Side-chain changes in a minibinder against phosphoglycolate phosphatase

The target was phosphoglycolate phosphatase from an Acidobacteriota bacterium, possibly a single domain of the protein. Its site was a mostly helical surface, rich in hydrophobic side chains with charged residues among them.

Target sequence: MDRAVAGEGRGVISISDEPVAILDTIAARLDTIMARLLRYRAVLFDLDGTLVDSYAALADAVNFARRQHGLDELRESTIREFVGEGIEKLLQRAFDGQVPEGVQSVFERRYDEICCTESRVLADVESTLEKLTALGVEMAVCTNKPSTFSRKILEFLHLAPFFRAIIGPDLTGARKPEARHVLQTLEATACLPVDALFVGDMPIDVRAARNCGIDVAVVATGSSTSEALRASGPDHYLDRFSDLVEIVRDGAEA

Starting binder sequence: REALFRAVLDEMLDLLAEIMAPLRQAMRDVEGKEGGPEKIEEYKALQRGVFDVFRPAFARLKEMAGPKYDPLVDAYVRRMEQAERDFNA

Predicted complex (target, then binder):
């Protein structure tokens, strides 16, 4: 009796095998069959302003560092505009280009203390991730925030189990919009760029996805205006985060 | 879109048939033999497990397809259920 060629034993069912192995093989083959219904089999998510409202925590840590250096506080709305290109760029903007020695370590120590308790899940995120999980979608986080903070926050907020990986610049040696950062994140899903969707809240997310041949959806829950997001040329514009479910299924409309 | 759903649904039932035909033959092969009743019970437990995997899969597919396609998916679910009844007859 001939067996399947590629991936020998993969997907081949013999009723003489152990019952658990037989049932696991059936489940895996059903998953493969049903995946044909999905336009996107993998979704890569930005963190800040996409999954999590982290702006209060970032502003707290920035203003803590500013007070330590004799500076007035900035409004959270101002600091929000500085977020998305990593901690170094955030601090350069918050300190008008020249970051005094010791500022980053003060920021990071404060942020470590409060990043979990001063962050919260954005509207519709958890319920949407549950639905994507039920569809069999592979998910990962692709962020310019260090993976150590990102994982800590997502674990505290009970979102970490949804993701195959949580990837920051500390793991890749790169950051958005560099293709290497995005592609190394995608590797955790074992999916090809043509089968993937990037979800973010900034024009940098559109550029990052384009650099990889990955489709991109944007949501205006972060630091960018709806006008700027639409002008960046995304494949999909989400009015609500939950719109993602239909997009993953059939790839139609934004 | 409907053609894709039908192709997927057909493949799911083809997979079910791929499993159930050898399983029924294995039960026939041990019928009336020493140790046969225990083997038959093992095969019946496997058969129940197979349908316990397929039912949630059809439910997931129905959710993926959306309510417009409920009649189509339900027709295939009835075919799966008939196969279960026929196996147990």
């Amino acid at each position: 009796m001939d067996r399947a060629v590629a991936g020998e034993g993969r997907g081949v069912i013999s009723i003489s095998d152990e019952p658990v192995a037989i049932l696991d093989t059936i489940a895996a083959r059903l998953d493969t069959i049903m995946a044909r219904l999905l336009r996107y089999r993998a979704v890569l998510f930005d963190l800040d302003g996409t999954l999590v409202d982290s702006y209060a925590a970032l502003a707290d840590a920035v203003n803590f560092a500013r007070r330590q250096h004799g500076l007035d506080e900035l409004r959270e709305s101002t600091i929000r505009e500085f977020v998305g290109e990593g901690i170094e760029k955030l601090l350069q903007r918050a300190f008008d280009g020249q970051v005094p020695e010791g500022v980053q370590s003060v920021f990071e120590r404060r942020y470590d203390e409060i990043c979990c308790t001063e962050s919260r899940v954005l509207a519709d995120v958890e319920s949407t991730l549950e639905k994507l999980t039920a569809l069999g979608v592979e998910m990962a986080v692709c962020t310019n925030k260090p993976s150590t903070f990102s994982r800590k926050i997502l674990e505290f907020l009970h979102l970490a189990p949804f993701f195959r990986a949580i990837i920051g610049p500390d793991l890749t040696g790169a950051r958005k919009p560099e293709a290497r950062h995005v592609l190394q994140t995608l590797e955790a899903t074992a999916c090809l760029p043509v089968d993937a969707l990037f979800v973010g809240d900034m024009p940098i997310d559109v550029r990052a996805a384009r650099n990889c041949g990955i489709d991109v959806a944007v949501v205006a829950t972060g630091s960018s205006t709806s006008e700027a997001l639409r002008a960046s040329g995304p494949d999909h514009y989400l009015d609500r985060f939950s719109d993602l479910v239909e997009i993953v299924r059939d790839g139609a409309e934004a | 879109r409907e053609a894709l759903f039908r192709a997927v649904l057909d493949e799911m039932l083809d997979l079910l048939a791929e499993i159930m035909a050898p399983l029924r033959q294995a039960m026939r092969d041990v019928e009336g033999k020493e140790g046969g009743p225990e083997k038959i019970e093992e095969y019946k437990a496997l058969q129940r497990g197979v349908f316990d995997v397929f039912r949630p899969a059809f439910a997931r597919l129905k959710e993926m397809a959306g309510p417009k396609y409920d009649p189509l998916v339900d027709a295939y679910v009835r075919r799966m259920e008939q196969a279960e009844r026929d196996f147990n007859a």

The 89-residue minibinder laid two helices against a stretch of the target that included Leu23, Ile26, Leu30, Ile33, Met34 and Leu37. All structures and binding effects described here were computed, and none was measured. Each design added one binder mutation to the running best and was compared with it.

1. L15Y, in the binder's first helix, ranked about the same as the start. Leucine had rested against target Arg29 and Leu30, and the larger tyrosine also reached Ile26 and Ile33. Target Arg29 switched its salt bridge from binder Glu18 to Glu11. The broader contact brought no clear benefit, and leucine stayed.

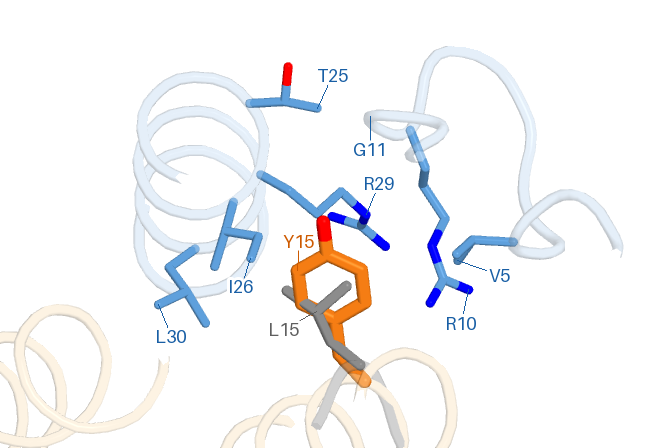
L15Y is shown near target Ile26, Arg29 and Leu30, with the old side chain in gray, the new one in orange and target residues in blue. Throughout, dashed lines are the polar contacts of just the one model drawn; the text follows the consensus of the predictions, so the two can differ.

2. E18Q left the ranking essentially unchanged and was not kept. Replacing this first-helix glutamate with a neutral amide removed its salt bridge to target Arg29, leaving only glancing contact with target Val5, Ala6 and Gly7. The bridge probably contributed little, as is common when water competes for the charges.

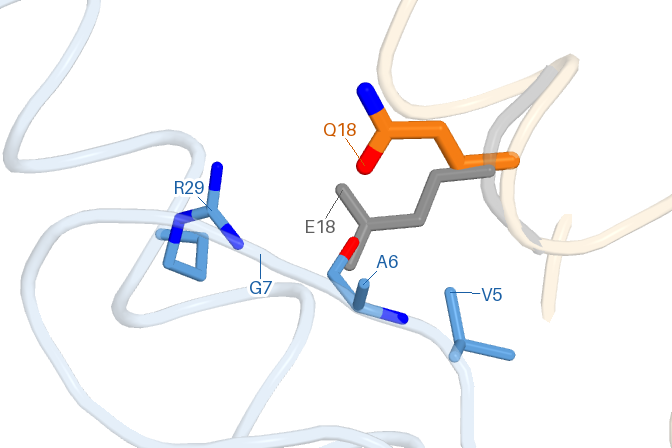
E18Q is shown with target Val5, Ala6, Gly7 and Arg29.

3. L61A, in the second helix, ranked better and became the running best. Leucine had packed against target Met34 and Leu37, which alanine only grazed. Contacts from binder Leu4 to target Leu37 and from binder Arg60 to target Ala134 also disappeared. These losses do not explain the gain, although the smaller side chain may have relieved crowding.

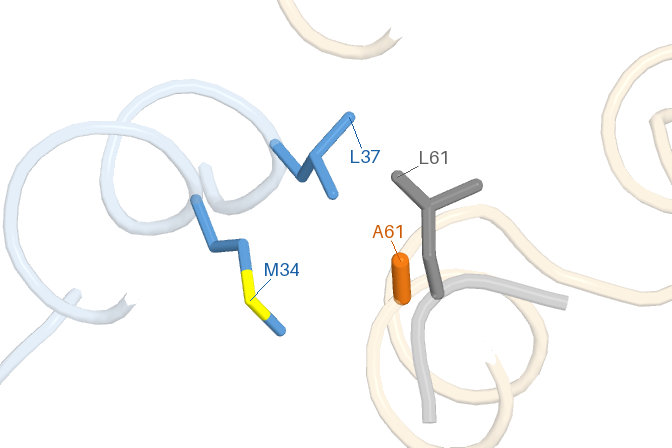
L61A is shown beside target Met34 and Leu37.

4. With R1Y, the binder was predicted to bind more weakly, so arginine stayed. From the binder's N-terminal loop, it had hydrogen-bonded to the backbone of target Arg249 and formed a salt bridge with Asp250. Tyrosine lay against target Leu37 instead, a hydrophobic contact that apparently could not replace those polar interactions.

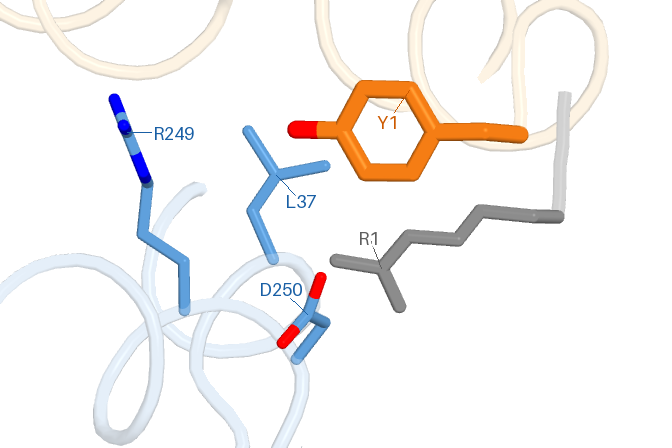
R1Y is shown with target Leu37, Arg249 and Asp250.

5. V53T ranked level with the running best and was set aside. This second-helix valine had touched target Leu23 and Ala27, whereas threonine, similar in shape but carrying a hydroxyl, retained only Ala27. New packing of binder Ala57 against target Leu30 and Met34 may have offset the loss.

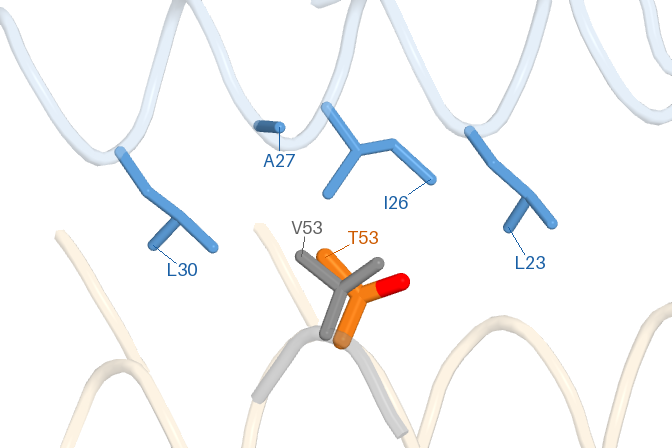
V53T is shown among target Leu23, Ile26, Ala27 and Leu30.

6. E18Y made no appreciable difference to the ranking, and glutamate remained. Tyrosine gave up the salt bridge to target Arg29 and merely brushed target Ile13. Since both an amide and an aromatic ring had now been tolerated, the negative charge here seemed dispensable.

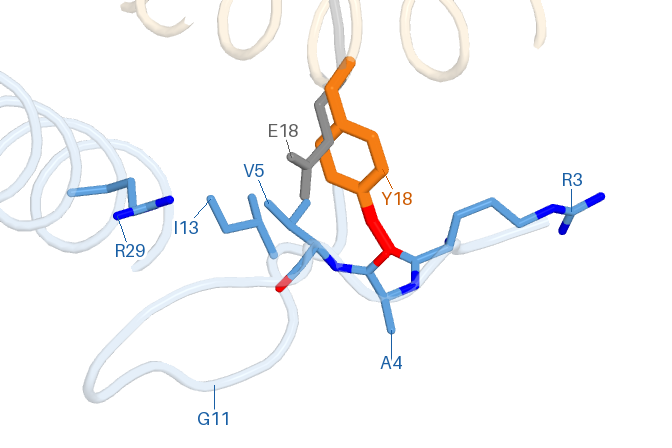
E18Y is shown with target residues including Val5, Ile13 and Arg29.

7. The design carrying G49M was predicted to bind about as tightly as the running best and was not retained. Glycine, in the second helix, had scarcely reached target Leu23, while methionine settled against both Pro19 and Leu23. However, binder Leu46 lost target Leu23 and binder Val53 lost target Ala27, suggesting that the added bulk mostly redistributed the packing.

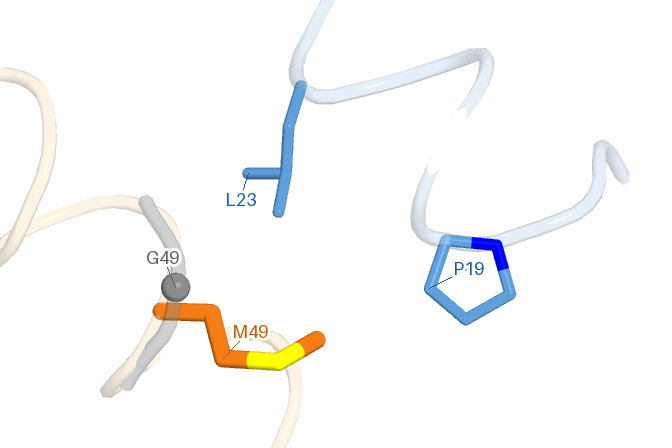
G49M is shown beside target Pro19 and Leu23.

8. F5V was predicted to bind more tightly and joined L61A in the running best. Both side chains contacted target Leu37 from the first helix. With valine, binder Arg1 gained a hydrogen bond to that leucine's backbone, binder Leu4 met target Arg36, and binder Val8 met target Met34. Removing the ring may have let the helix seat better, outweighing the loss of binder Arg1's salt bridge to target Asp250 and binder Arg60's contact with target Met34.

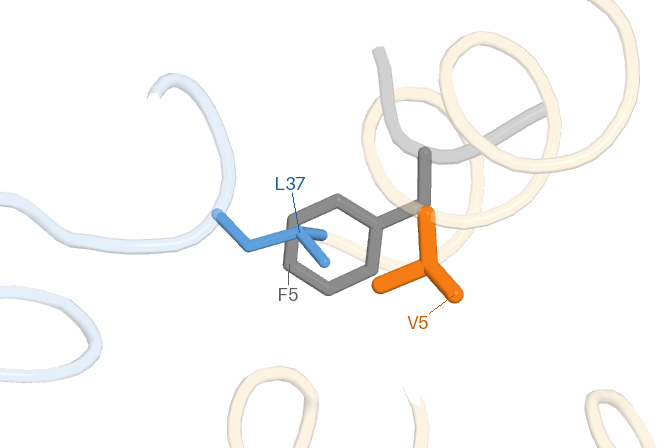
F5V is shown next to target Leu37.

9. M64A ranked worse and was dropped. The long, flexible methionine had extended from the second helix to target Met34, Leu37, Leu38 and Leu135, but alanine reached only Leu37 and Leu38. Shortening this side chain probably left a hydrophobic hollow underfilled, even though alanine had been favored one helical turn away, at binder position 61.

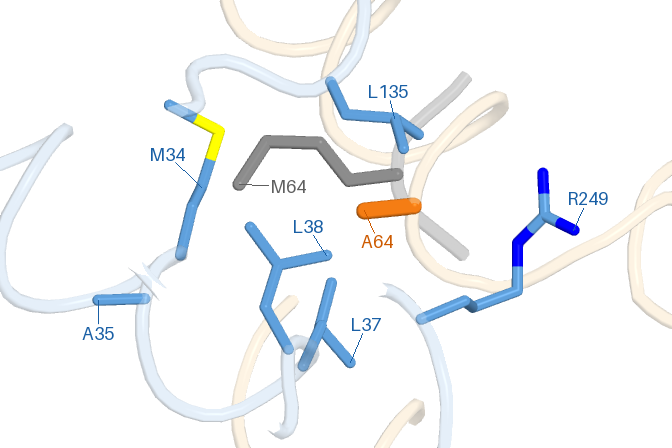
M64A is shown with target residues including Met34, Leu37, Leu38 and Leu135.

10. L15Y, now combined with F5V and L61A, again ranked about the same and was not kept. Leucine already contacted target Arg29, Leu30 and Ile33, and tyrosine added Ile26. Elsewhere, binder Tyr43 gained target Ile15, while binder Val8 and Leu46 lost target Met34 and Pro19, respectively. The position appeared to have room for a ring without needing one.

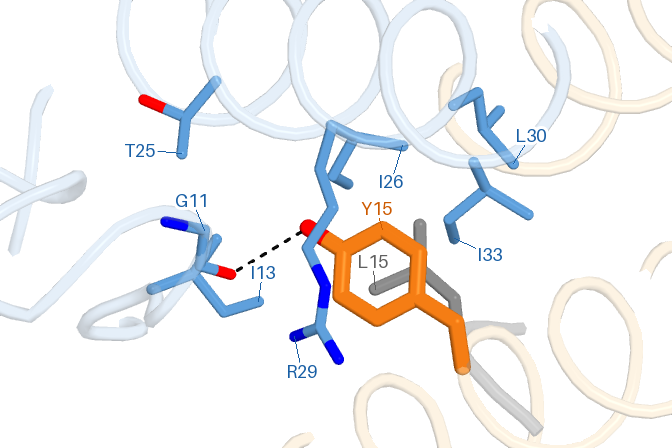
L15Y is shown with target residues including Ile26, Arg29, Leu30 and Ile33.

11. Predicted binding held steady with D29E, and the running best stood. Neither aspartate nor glutamate made lasting contact with the target from this first-helix position, so lengthening the side chain while preserving its charge presumably changed little at the interface.

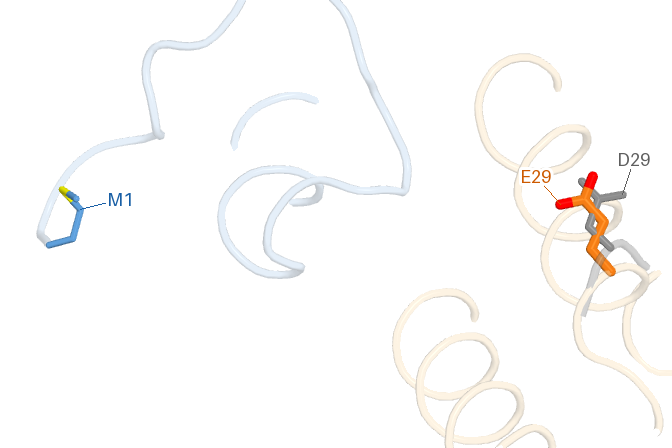
D29E is shown with target Met1.

12. V50A ranked on a par with the running best and was not carried forward. Valine had packed against target Ile26 from the second helix, whereas alanine only skimmed Leu23 and Ile26. Either that packing mattered little, or a new salt bridge between binder Glu18 and target Arg10 compensated.

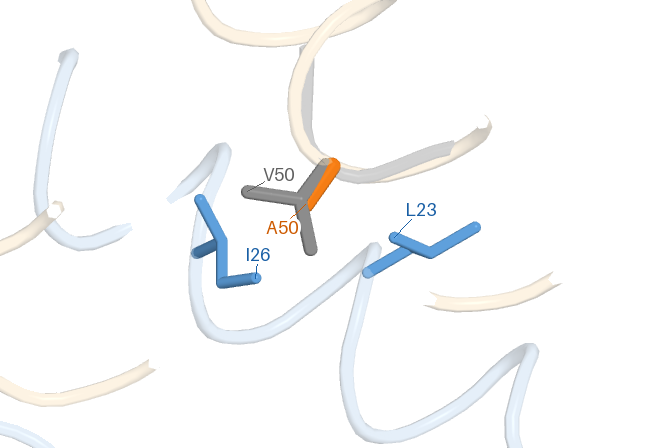
V50A is shown beside target Leu23 and Ile26.

13. V8W ranked far worse and was discarded. This first-helix valine had nestled among target Ile33, Met34, Arg36 and Leu37. Tryptophan kept all but Arg36 and added a hydrogen bond to the Ile33 backbone. Its neighbors shifted, however: despite some new contacts, binder Leu4, Val5 and Met12 lost target Arg36, Leu37 and Met34, respectively. The indole ring was probably too large for this closely fitted spot.

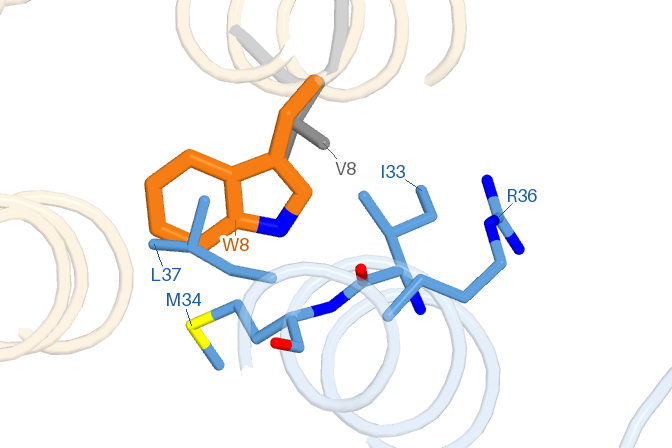
V8W is shown among target Ile33, Met34, Arg36 and Leu37.

14. F54Y produced no real change in rank, so phenylalanine stayed. Both rings lay against target Ile26 and Leu30 from the second helix. The added hydroxyl seemed to be accommodated without finding a partner on the target.

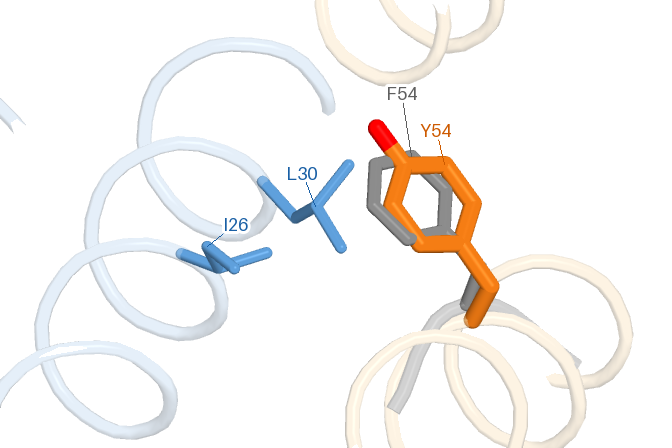
F54Y is shown beside target Ile26 and Leu30.

15. R60Q ranked better and was carried forward. Arginine, in the second helix, had formed a salt bridge with target Asp31. Glutamine instead rested on target Met34 and hydrogen-bonded to the backbone of Ala134 and Leu135. Binder Met64 gained a backbone hydrogen bond to target Arg249 but lost Leu135, and binder Val8 lost target Met34. The shorter, neutral amide may have suited the nearby backbone well enough to outweigh the lost charge pair.

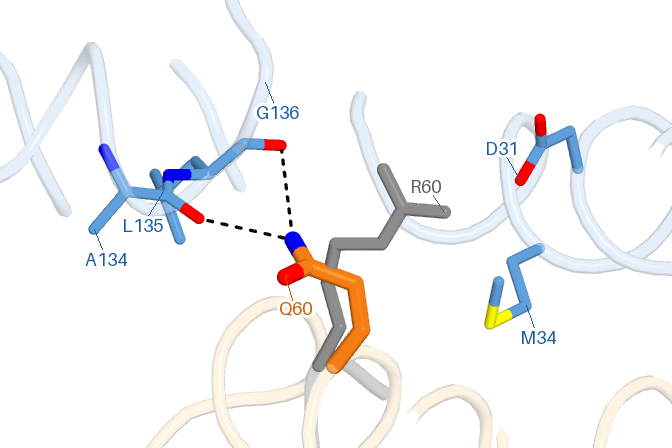
R60Q is shown with target Asp31, Met34, Ala134, Leu135 and Gly136.

The best design overall combined F5V, R60Q and L61A. It ranked far better than the start, and its interface was predicted with confidence.

Final binder sequence: REALVRAVLDEMLDLLAEIMAPLRQAMRDVEGKEGGPEKIEEYKALQRGVFDVFRPAFAQAKEMAGPKYDPLVDAYVRRMEQAERDFNA

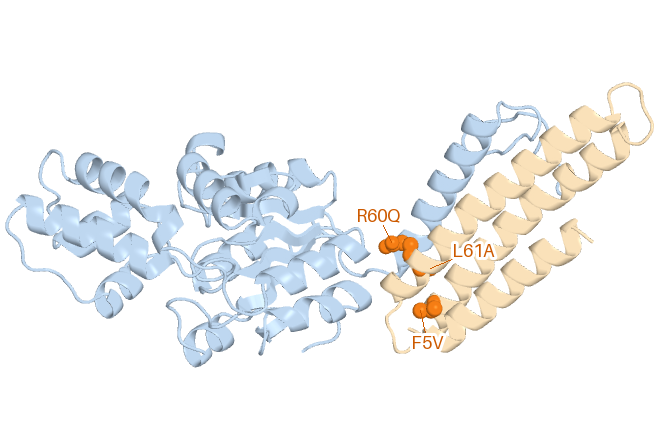
The final complex is shown with the target in pale blue, the binder in pale orange and the side chains changed by F5V, R60Q and L61A as orange spheres.

The predictions favored a hydrophobic binder face with carefully sized side chains around target Met34 and Leu37. That meant compact residues at binder positions 5, 8 and 61 (valine, valine and alanine) and a long methionine at 64. Beside this patch, they favored polar groups that reached the target's backbone, supplied by binder Arg1 and Gln60.

Binder Leu15, Val50, Val53 and Phe54 extended the hydrophobic face and tolerated the substitutions tried, as did the charged Glu18. Binder Met12, Ile19 and Leu46 also provided packing but were never varied. The choices to avoid, by these predictions, were tyrosine at position 1, alanine at 64, arginine at 60, bulkier side chains at 5 and 61, and above all tryptophan at 8.